The target is a resolvase/invertase-type recombinase catalytic domain-containing protein from Streptomyces.

Target sequence: MPTTPPLAFVYDRCATRSHAMLELRLAGCRAYAERQGWEVAGWWVDFGDAALGGERPELGALIGMLGRQVVVRRAFCLVHHWNRFAHDAEGRLTLQRRVAEAGGYSVTTFGESDGSDERAGYARVPTAQAGRQPLG

Starting minibinder sequence: MSRVQRYLVENAEDLKEAIRRLGRMDENMGLYLKQIIKILAKGEVDREIVEDLEEILRFARKTGDKELTRVMKNLADFVEEVYEEIAEFAA

Predicted complex (target, then binder):
Amino acid sequence: MPTTPPLAFVYDRCATRSHAMLELRLAGCRAYAERQGWEVAGWWVDFGDAALGGERPELGALIGMLGRQVVVRRAFCLVHHWNRFAHDAEGRLTLQRRVAEAGGYSVTTFGESDGSDERAGYARVPTAQAGRQPLG
Amino acid sequence: MSRVQRYLVENAEDLKEAIRRLGRMDENMGLYLKQIIKILAKGEVDREIVEDLEEILRFARKTGDKELTRVMKNLADFVEEVYEEIAEFAA
């Protein structure tokens, strides 16, 4: 019987030395994962120049670990807002796609899943591991 | 007192209510907006704050809460205007 809880791989980035907003965002991700019954697998944060570039070494490390875990558990890449991936829509979609190609699913603490309102509707058809979409 | 600080004082009741409404939907979102307002009260405006307010506005629109949406739109538009003035000056 064992439905093991899904894993949440938390991602953020911080280009500045002030970490106050980062800390609040990470706390928000933890609180969200707890409400969903997800286990936090870890925290990956790109700092400084890495937060501004396209390489995102910590996101890459997250995706690698997530890809190994999806063979046995559902896995989410959890960000506070979509802007944690990128400022522009194209960049956001590109990074969401990388997570999806590894077998994961990107979500925000606002309850949004990767994509648009159309994607939220598509997610109402549960994956094999997800059960049912909440009403409303 | 900066223009942003004056805006916050003049709209304090609306902003407090927006924080409460947002927080009833998701406690973290309310706390995040409150922190943004604290940063703005120090006179700090940057690109990420503009983007964060736009994301919260998008969420507010999805909730159907007209009052929350109105307050968030006014704040987001004002802060973006201030940011654009700062960016133009620095160019």

All structures and binding outcomes described here are computational predictions, not experimental measurements.

## Variant 1

Leu31→Phe in the binder ranks far lower than the starting design, which is the initial template. Leu31, on helix 2, only grazes target Leu24, and with phenylalanine no reliable binding pose is predicted. The rigid ring may be too bulky for this site.

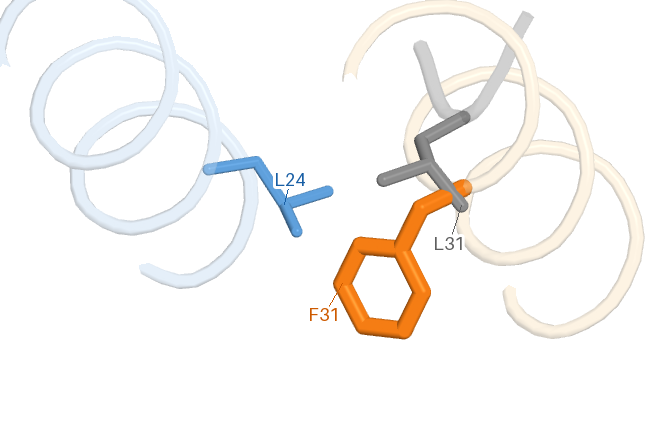
Leu31→Phe beside target Leu24, with the old side chain gray, the new one orange and the target blue. Only one of the repeated predictions is pictured each time, with dashes for its possible hydrogen bonds; a bond that most other predictions lack is treated as absent in the text.

## Variant 2

Asp26→Asn/Asn28→Leu/Tyr32→Leu also ranks far lower. In the template, loop residue Asp26 forms a salt bridge with target Arg35, and Asn28 hydrogen-bonds to target His80. Binder Tyr32 lies against target Met21, Leu24, Arg25, His80 and His81, hydrogen-bonding to the arginine. The variant cannot be placed reliably, and the effects of its substitutions cannot be separated.

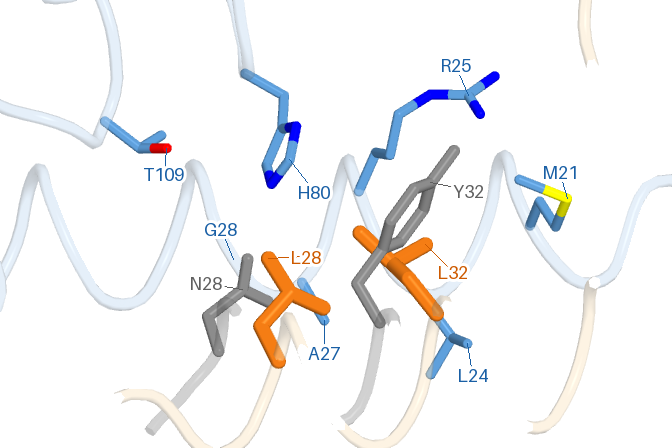
Tyr32→Leu and Asn28→Leu near target Met21, Leu24, Arg25, Gly28 and His80.

## Variant 3

With Asn28→Gln/Tyr32→Ala, the design ranks far lower. Its pose is uncertain even though binder Asp26 is intact. Removing the broadly contacting tyrosine ring is a plausible cause, although the longer amide at position 28 may contribute.

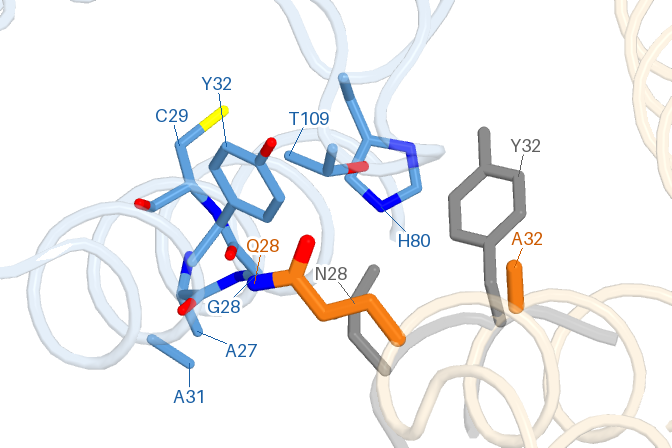
Tyr32→Ala and Asn28→Gln, overlaid on the template's pose, near target Ala27, Gly28 and His80.

## Variant 4

Glu55→Thr ranks far higher and becomes the template. Glu55, on helix 3, rests against target His81 but brings its negative charge close to target Glu112. Threonine keeps the histidine contact and adds target Phe110, while binder Ile36 gains contact with target Met21. Relief of charge repulsion and closer packing probably explain the gain.

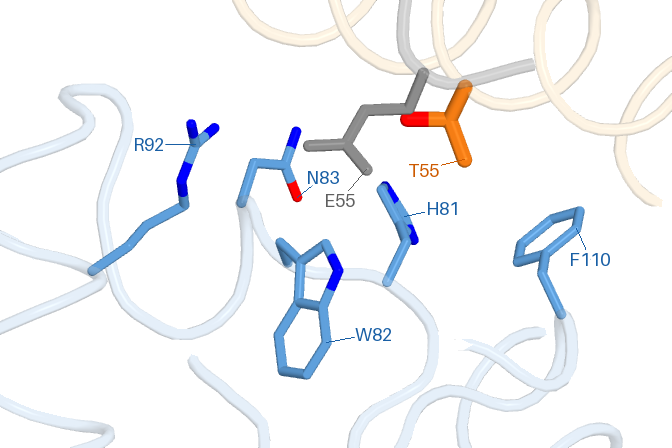
Glu55→Thr among target His81, Trp82, Asn83, Arg92 and Phe110.

## Variant 5

Arg47→Pro ranks lower than the new template. Arg47, on helix 3, leans on target His87, whereas proline makes no lasting contact. It probably lacks the reach, and may also constrain the helical backbone.

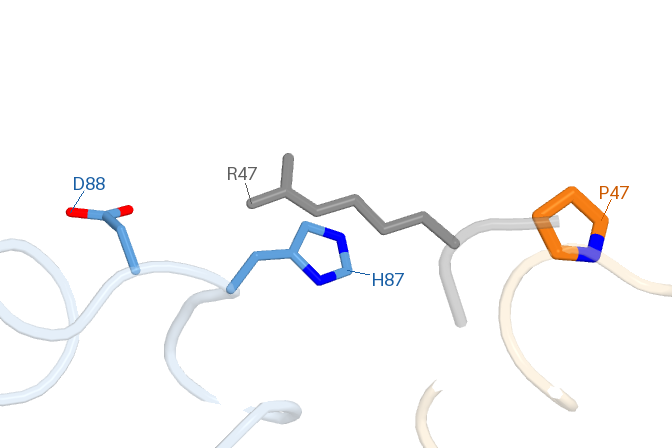
Arg47→Pro near target His87 and Asp88.

## Variant 6

The combination Met29→Trp/Leu31→Phe/Tyr32→Ser ranks far lower. The binder moves, and position 29 trades target Phe110 for Leu24. Binder Phe31 and Ser32 only skim the surface, and Gln35 and Ile36 lose target Met21. Helix 2 appears poorly seated, though no single substitution can be blamed.

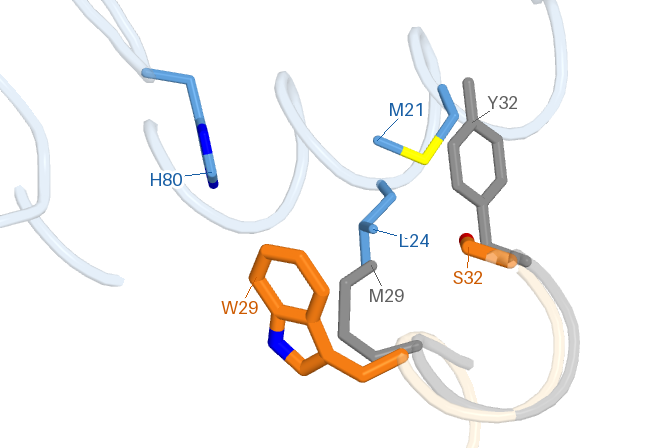
Tyr32→Ser and Met29→Trp near target Met21, Leu24 and His80, with the old binder overlaid on the new pose.

## Variant 7

Ile39→Glu/Lys62→Arg ranks higher, and both substitutions are carried forward. On helix 2, Glu39 retains little of isoleucine's packing against target Met21. On helix 3, Lys62 scarcely reaches target Glu112, whereas Arg62 hydrogen-bonds to the backbone of target Phe110, a residue that binder Ile56 now also contacts. These gains may outweigh the looser packing on Met21, but neither substitution is tested alone.

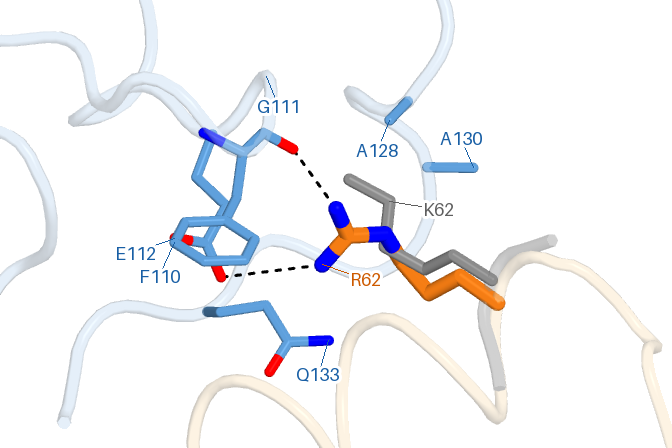
Lys62→Arg near target Phe110, Gly111 and Glu112.

## Variant 8

Against this template, Tyr32→Asn/Arg62→His ranks lower. Of the tyrosine's target partners, Asn32 keeps only Leu24, and His62 loses the backbone bond to target Phe110. Both replacements seem too short to maintain the old interactions. The pose shifts, and new bonds from binder Glu48 to target Thr16 and Arg25 apparently do not compensate.

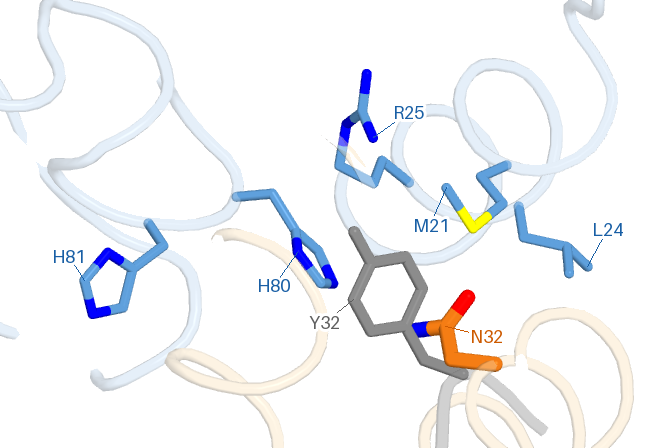
Tyr32→Asn among target Met21, Leu24, Arg25, His80 and His81.

## Variant 9

Glu51→Tyr/Thr55→Ile/Arg62→Lys ranks far lower. Tyr51 still touches target Asn83 and His87 but lacks glutamate's hydrogen bonds to them. Ile55 has the same partners as threonine, while Lys62 makes no persistent contact. Lost polar anchors along helix 3 may explain both the drop and an accompanying change of pose.

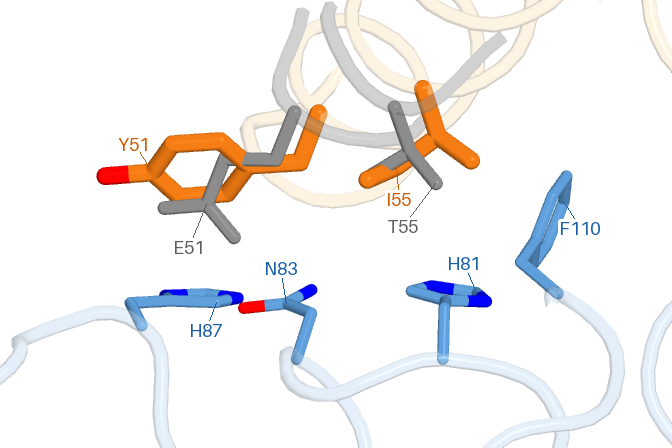
Glu51→Tyr and Thr55→Ile beside target His81, Asn83, His87 and Phe110.

## Variant 10

The single substitution Gln35→Leu ranks far lower. Gln35, on helix 2, sits against target Met21 and Leu24, and leucine keeps both while adding Ala20. The contacts do not explain this result.

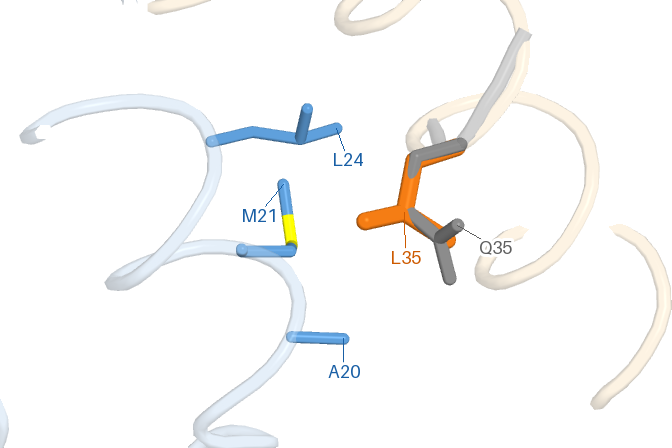
Gln35→Leu beside target Ala20, Met21 and Leu24.

## Variant 11

On its own, Glu51→Tyr ranks lower. The hydrogen bonds to target Asn83 and His87 again disappear, as do the contacts of binder Tyr32 with target His81 and binder Asp52 with target Asn83. This polar patch seems to prefer a carboxylate to a ring. The larger drop in variant 9 suggests an added cost from one or both of its other substitutions.

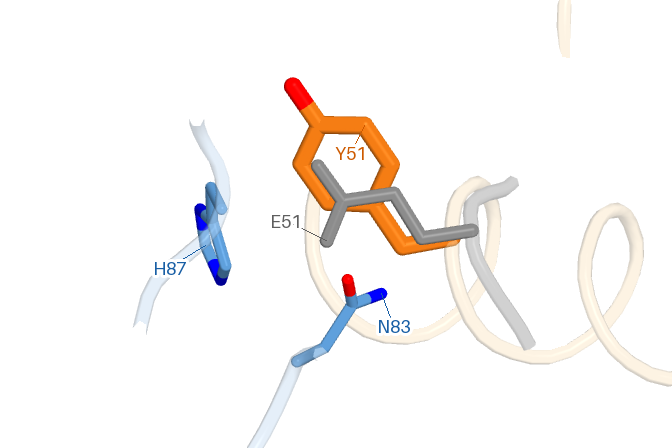
Glu51→Tyr beside target Asn83 and His87.

## Variant 12

Tyr32→Trp/Glu39→Ser/Asp52→Leu ranks far lower. No dependable pose emerges. Leucine cannot reproduce the hydrogen bonds from binder Asp52 to target His81 and Asn83, and tryptophan may fit the tyrosine site poorly. Binder Glu39 has little contact to lose, but the individual effects remain unresolved.

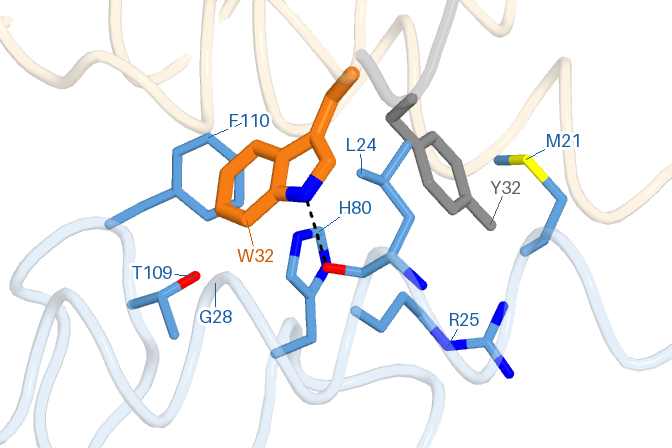
Tyr32→Trp near target Met21, Leu24, Arg25, His80 and Phe110.

## Variant 13

With Leu31→Trp, the design ranks far lower. Like leucine, tryptophan only brushes target Leu24, but the binder shifts, separating its Tyr32 from target Leu24 and its Glu51 from target Asn83. Together with variant 1, this suggests that aromatic bulk at position 31 disturbs the wider interface.

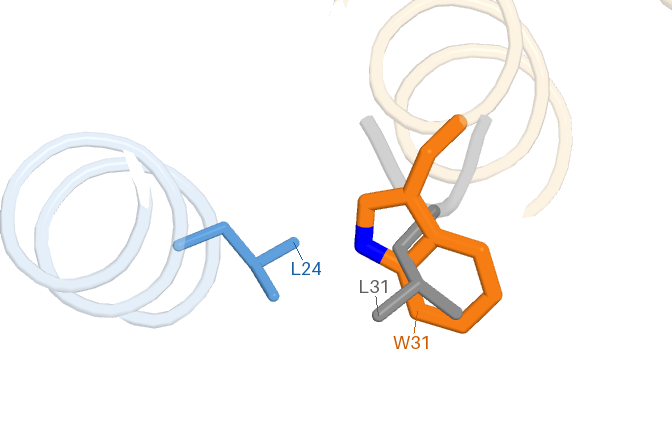
Leu31→Trp beside target Leu24.

## Variant 14

Asn28→Val ranks lower. On helix 2, Asn28 hydrogen-bonds to target His80 and the backbone of target Leu24. Valine's side chain can form neither bond, and its nonpolar contact with target Ala27 and Gly28 appears an inadequate replacement.

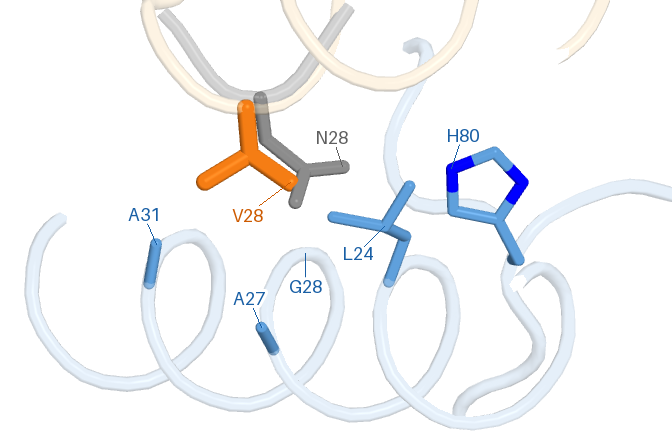
Asn28→Val near target Leu24, Ala27, Gly28 and His80.

## Variant 15

The Ile36→Val/Glu48→Gln/Glu54→Asp variant ranks far lower. Neutral Gln48 gives up a salt bridge to target Arg84 and contact with His87, meeting Thr16 instead. Val36 rests on target Met21, and Asp54 comes just within reach of target His81 and Asn83. The pose changes, exchanging several other contacts. The lost charge may matter, but it is not tested separately.

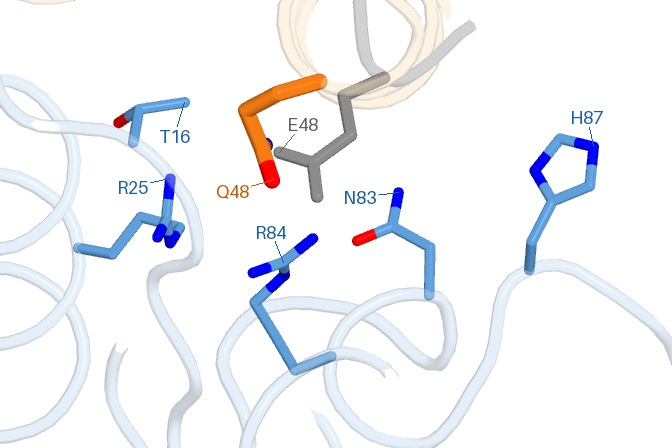
Glu48→Gln near target Thr16, Arg25, Arg84 and His87.

## Variant 16

Asn28→Val/Phe59→Tyr ranks far lower. Val28 again lacks asparagine's hydrogen bonds. Tyr59, on helix 3, still meets target Phe110, but binder Ile56 loses that partner and binder Tyr32 loses target His81. The drop exceeds that for Asn28→Val alone, suggesting that the added hydroxyl is unfavorable, at least in this pairing.

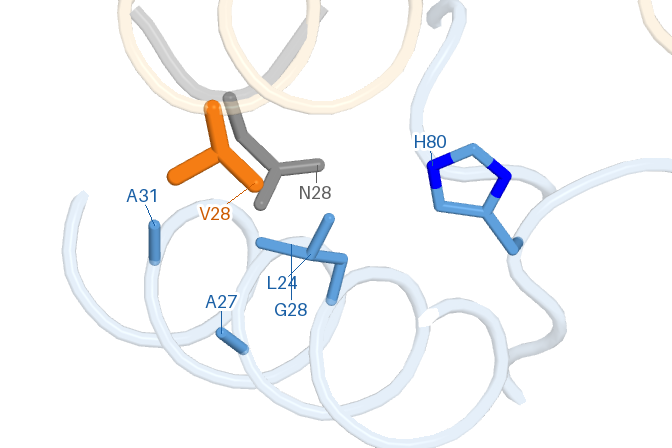
Asn28→Val near target Leu24, Ala27, Gly28, Ala31 and His80.

## Variant 17

Glu39→Ile/Arg58→Asp/Thr63→Ser ranks higher and becomes the template. Ile39 restores packing against target Met21. On helix 3, Arg58 hardly reaches target Glu112, whereas Asp58 hydrogen-bonds to target His81 and lies against both it and Phe110. Position 63 has no stable contact before or after.

The binder resettles: its Gln35, Ile36 and Glu48 gain contacts with target Ala20, Met21 and Ala15, respectively, while its Asp26, Asn28 and Met29 lose target Arg35, Gly28 and Phe110. The improvement belongs to the combination as a whole.

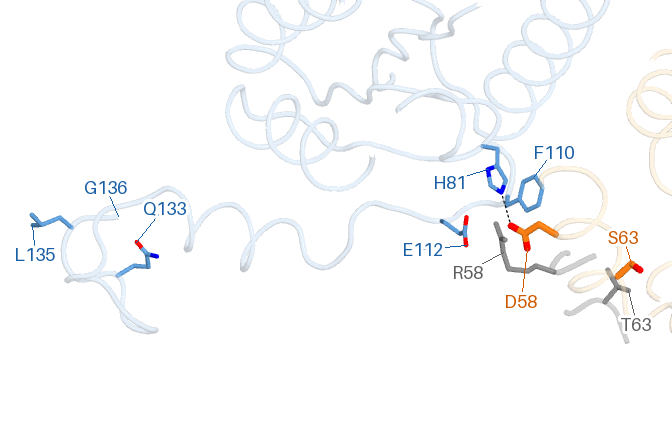
Arg58→Asp and Thr63→Ser with nearby target residues, including His81, Phe110 and Glu112.

## Overall design and target preferences

Variant 17 is the best design overall. It carries Glu55→Thr/Arg58→Asp/Lys62→Arg/Thr63→Ser relative to the start, ranks far higher than that design and has a confidently predicted interface.

Final sequence: MSRVQRYLVENAEDLKEAIRRLGRMDENMGLYLKQIIKILAKGEVDREIVEDLETILDFARRSGDKELTRVMKNLADFVEEVYEEIAEFAA

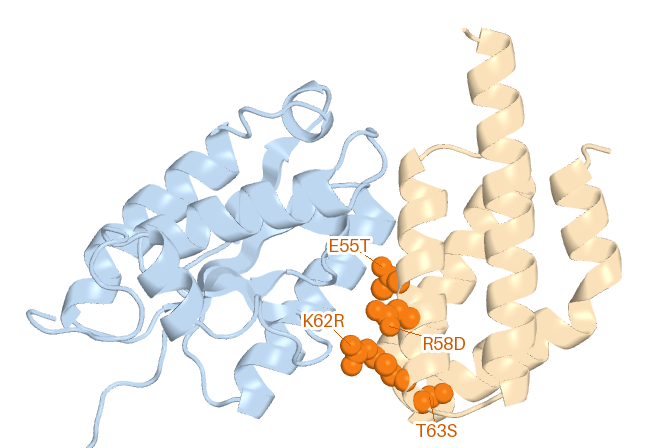
The final complex, with the target pale blue, the binder pale orange and side chains that differ from the start as orange spheres.

The predictions favor an interface carried by two helices. On helix 2, tyrosine at position 32 spans target Met21, Leu24, Arg25 and His80. Every variant replacing it ranks lower, although each includes other substitutions. Hydrogen-bonding Asn28, aliphatic Leu31 and Gln35 each outperform their single replacements, while nonpolar Ile36 and Ile39 cover target Met21. Position 39 seems more permissive, since glutamate also appears there in an improved variant.

On helix 3, the clearest predicted gain comes from small, neutral threonine at position 55, replacing an acid near target Glu112. The region around target Asn83 and His87 favors the long Arg47 and the carboxylate of Glu51, with binder Glu48, Asp52 and Glu54 adding polar bonds nearby. Binder Asp58, Phe59 and Arg62 gather around target Phe110, though the evidence for them comes from combined substitutions.

The predictions disfavor aromatic rings at binder positions 31 and 51, valine at 28, leucine at 35, proline at 47 and glutamate at 55. More broadly, they favor keeping this interface's hydrogen bonds over exchanging them for hydrophobic contact.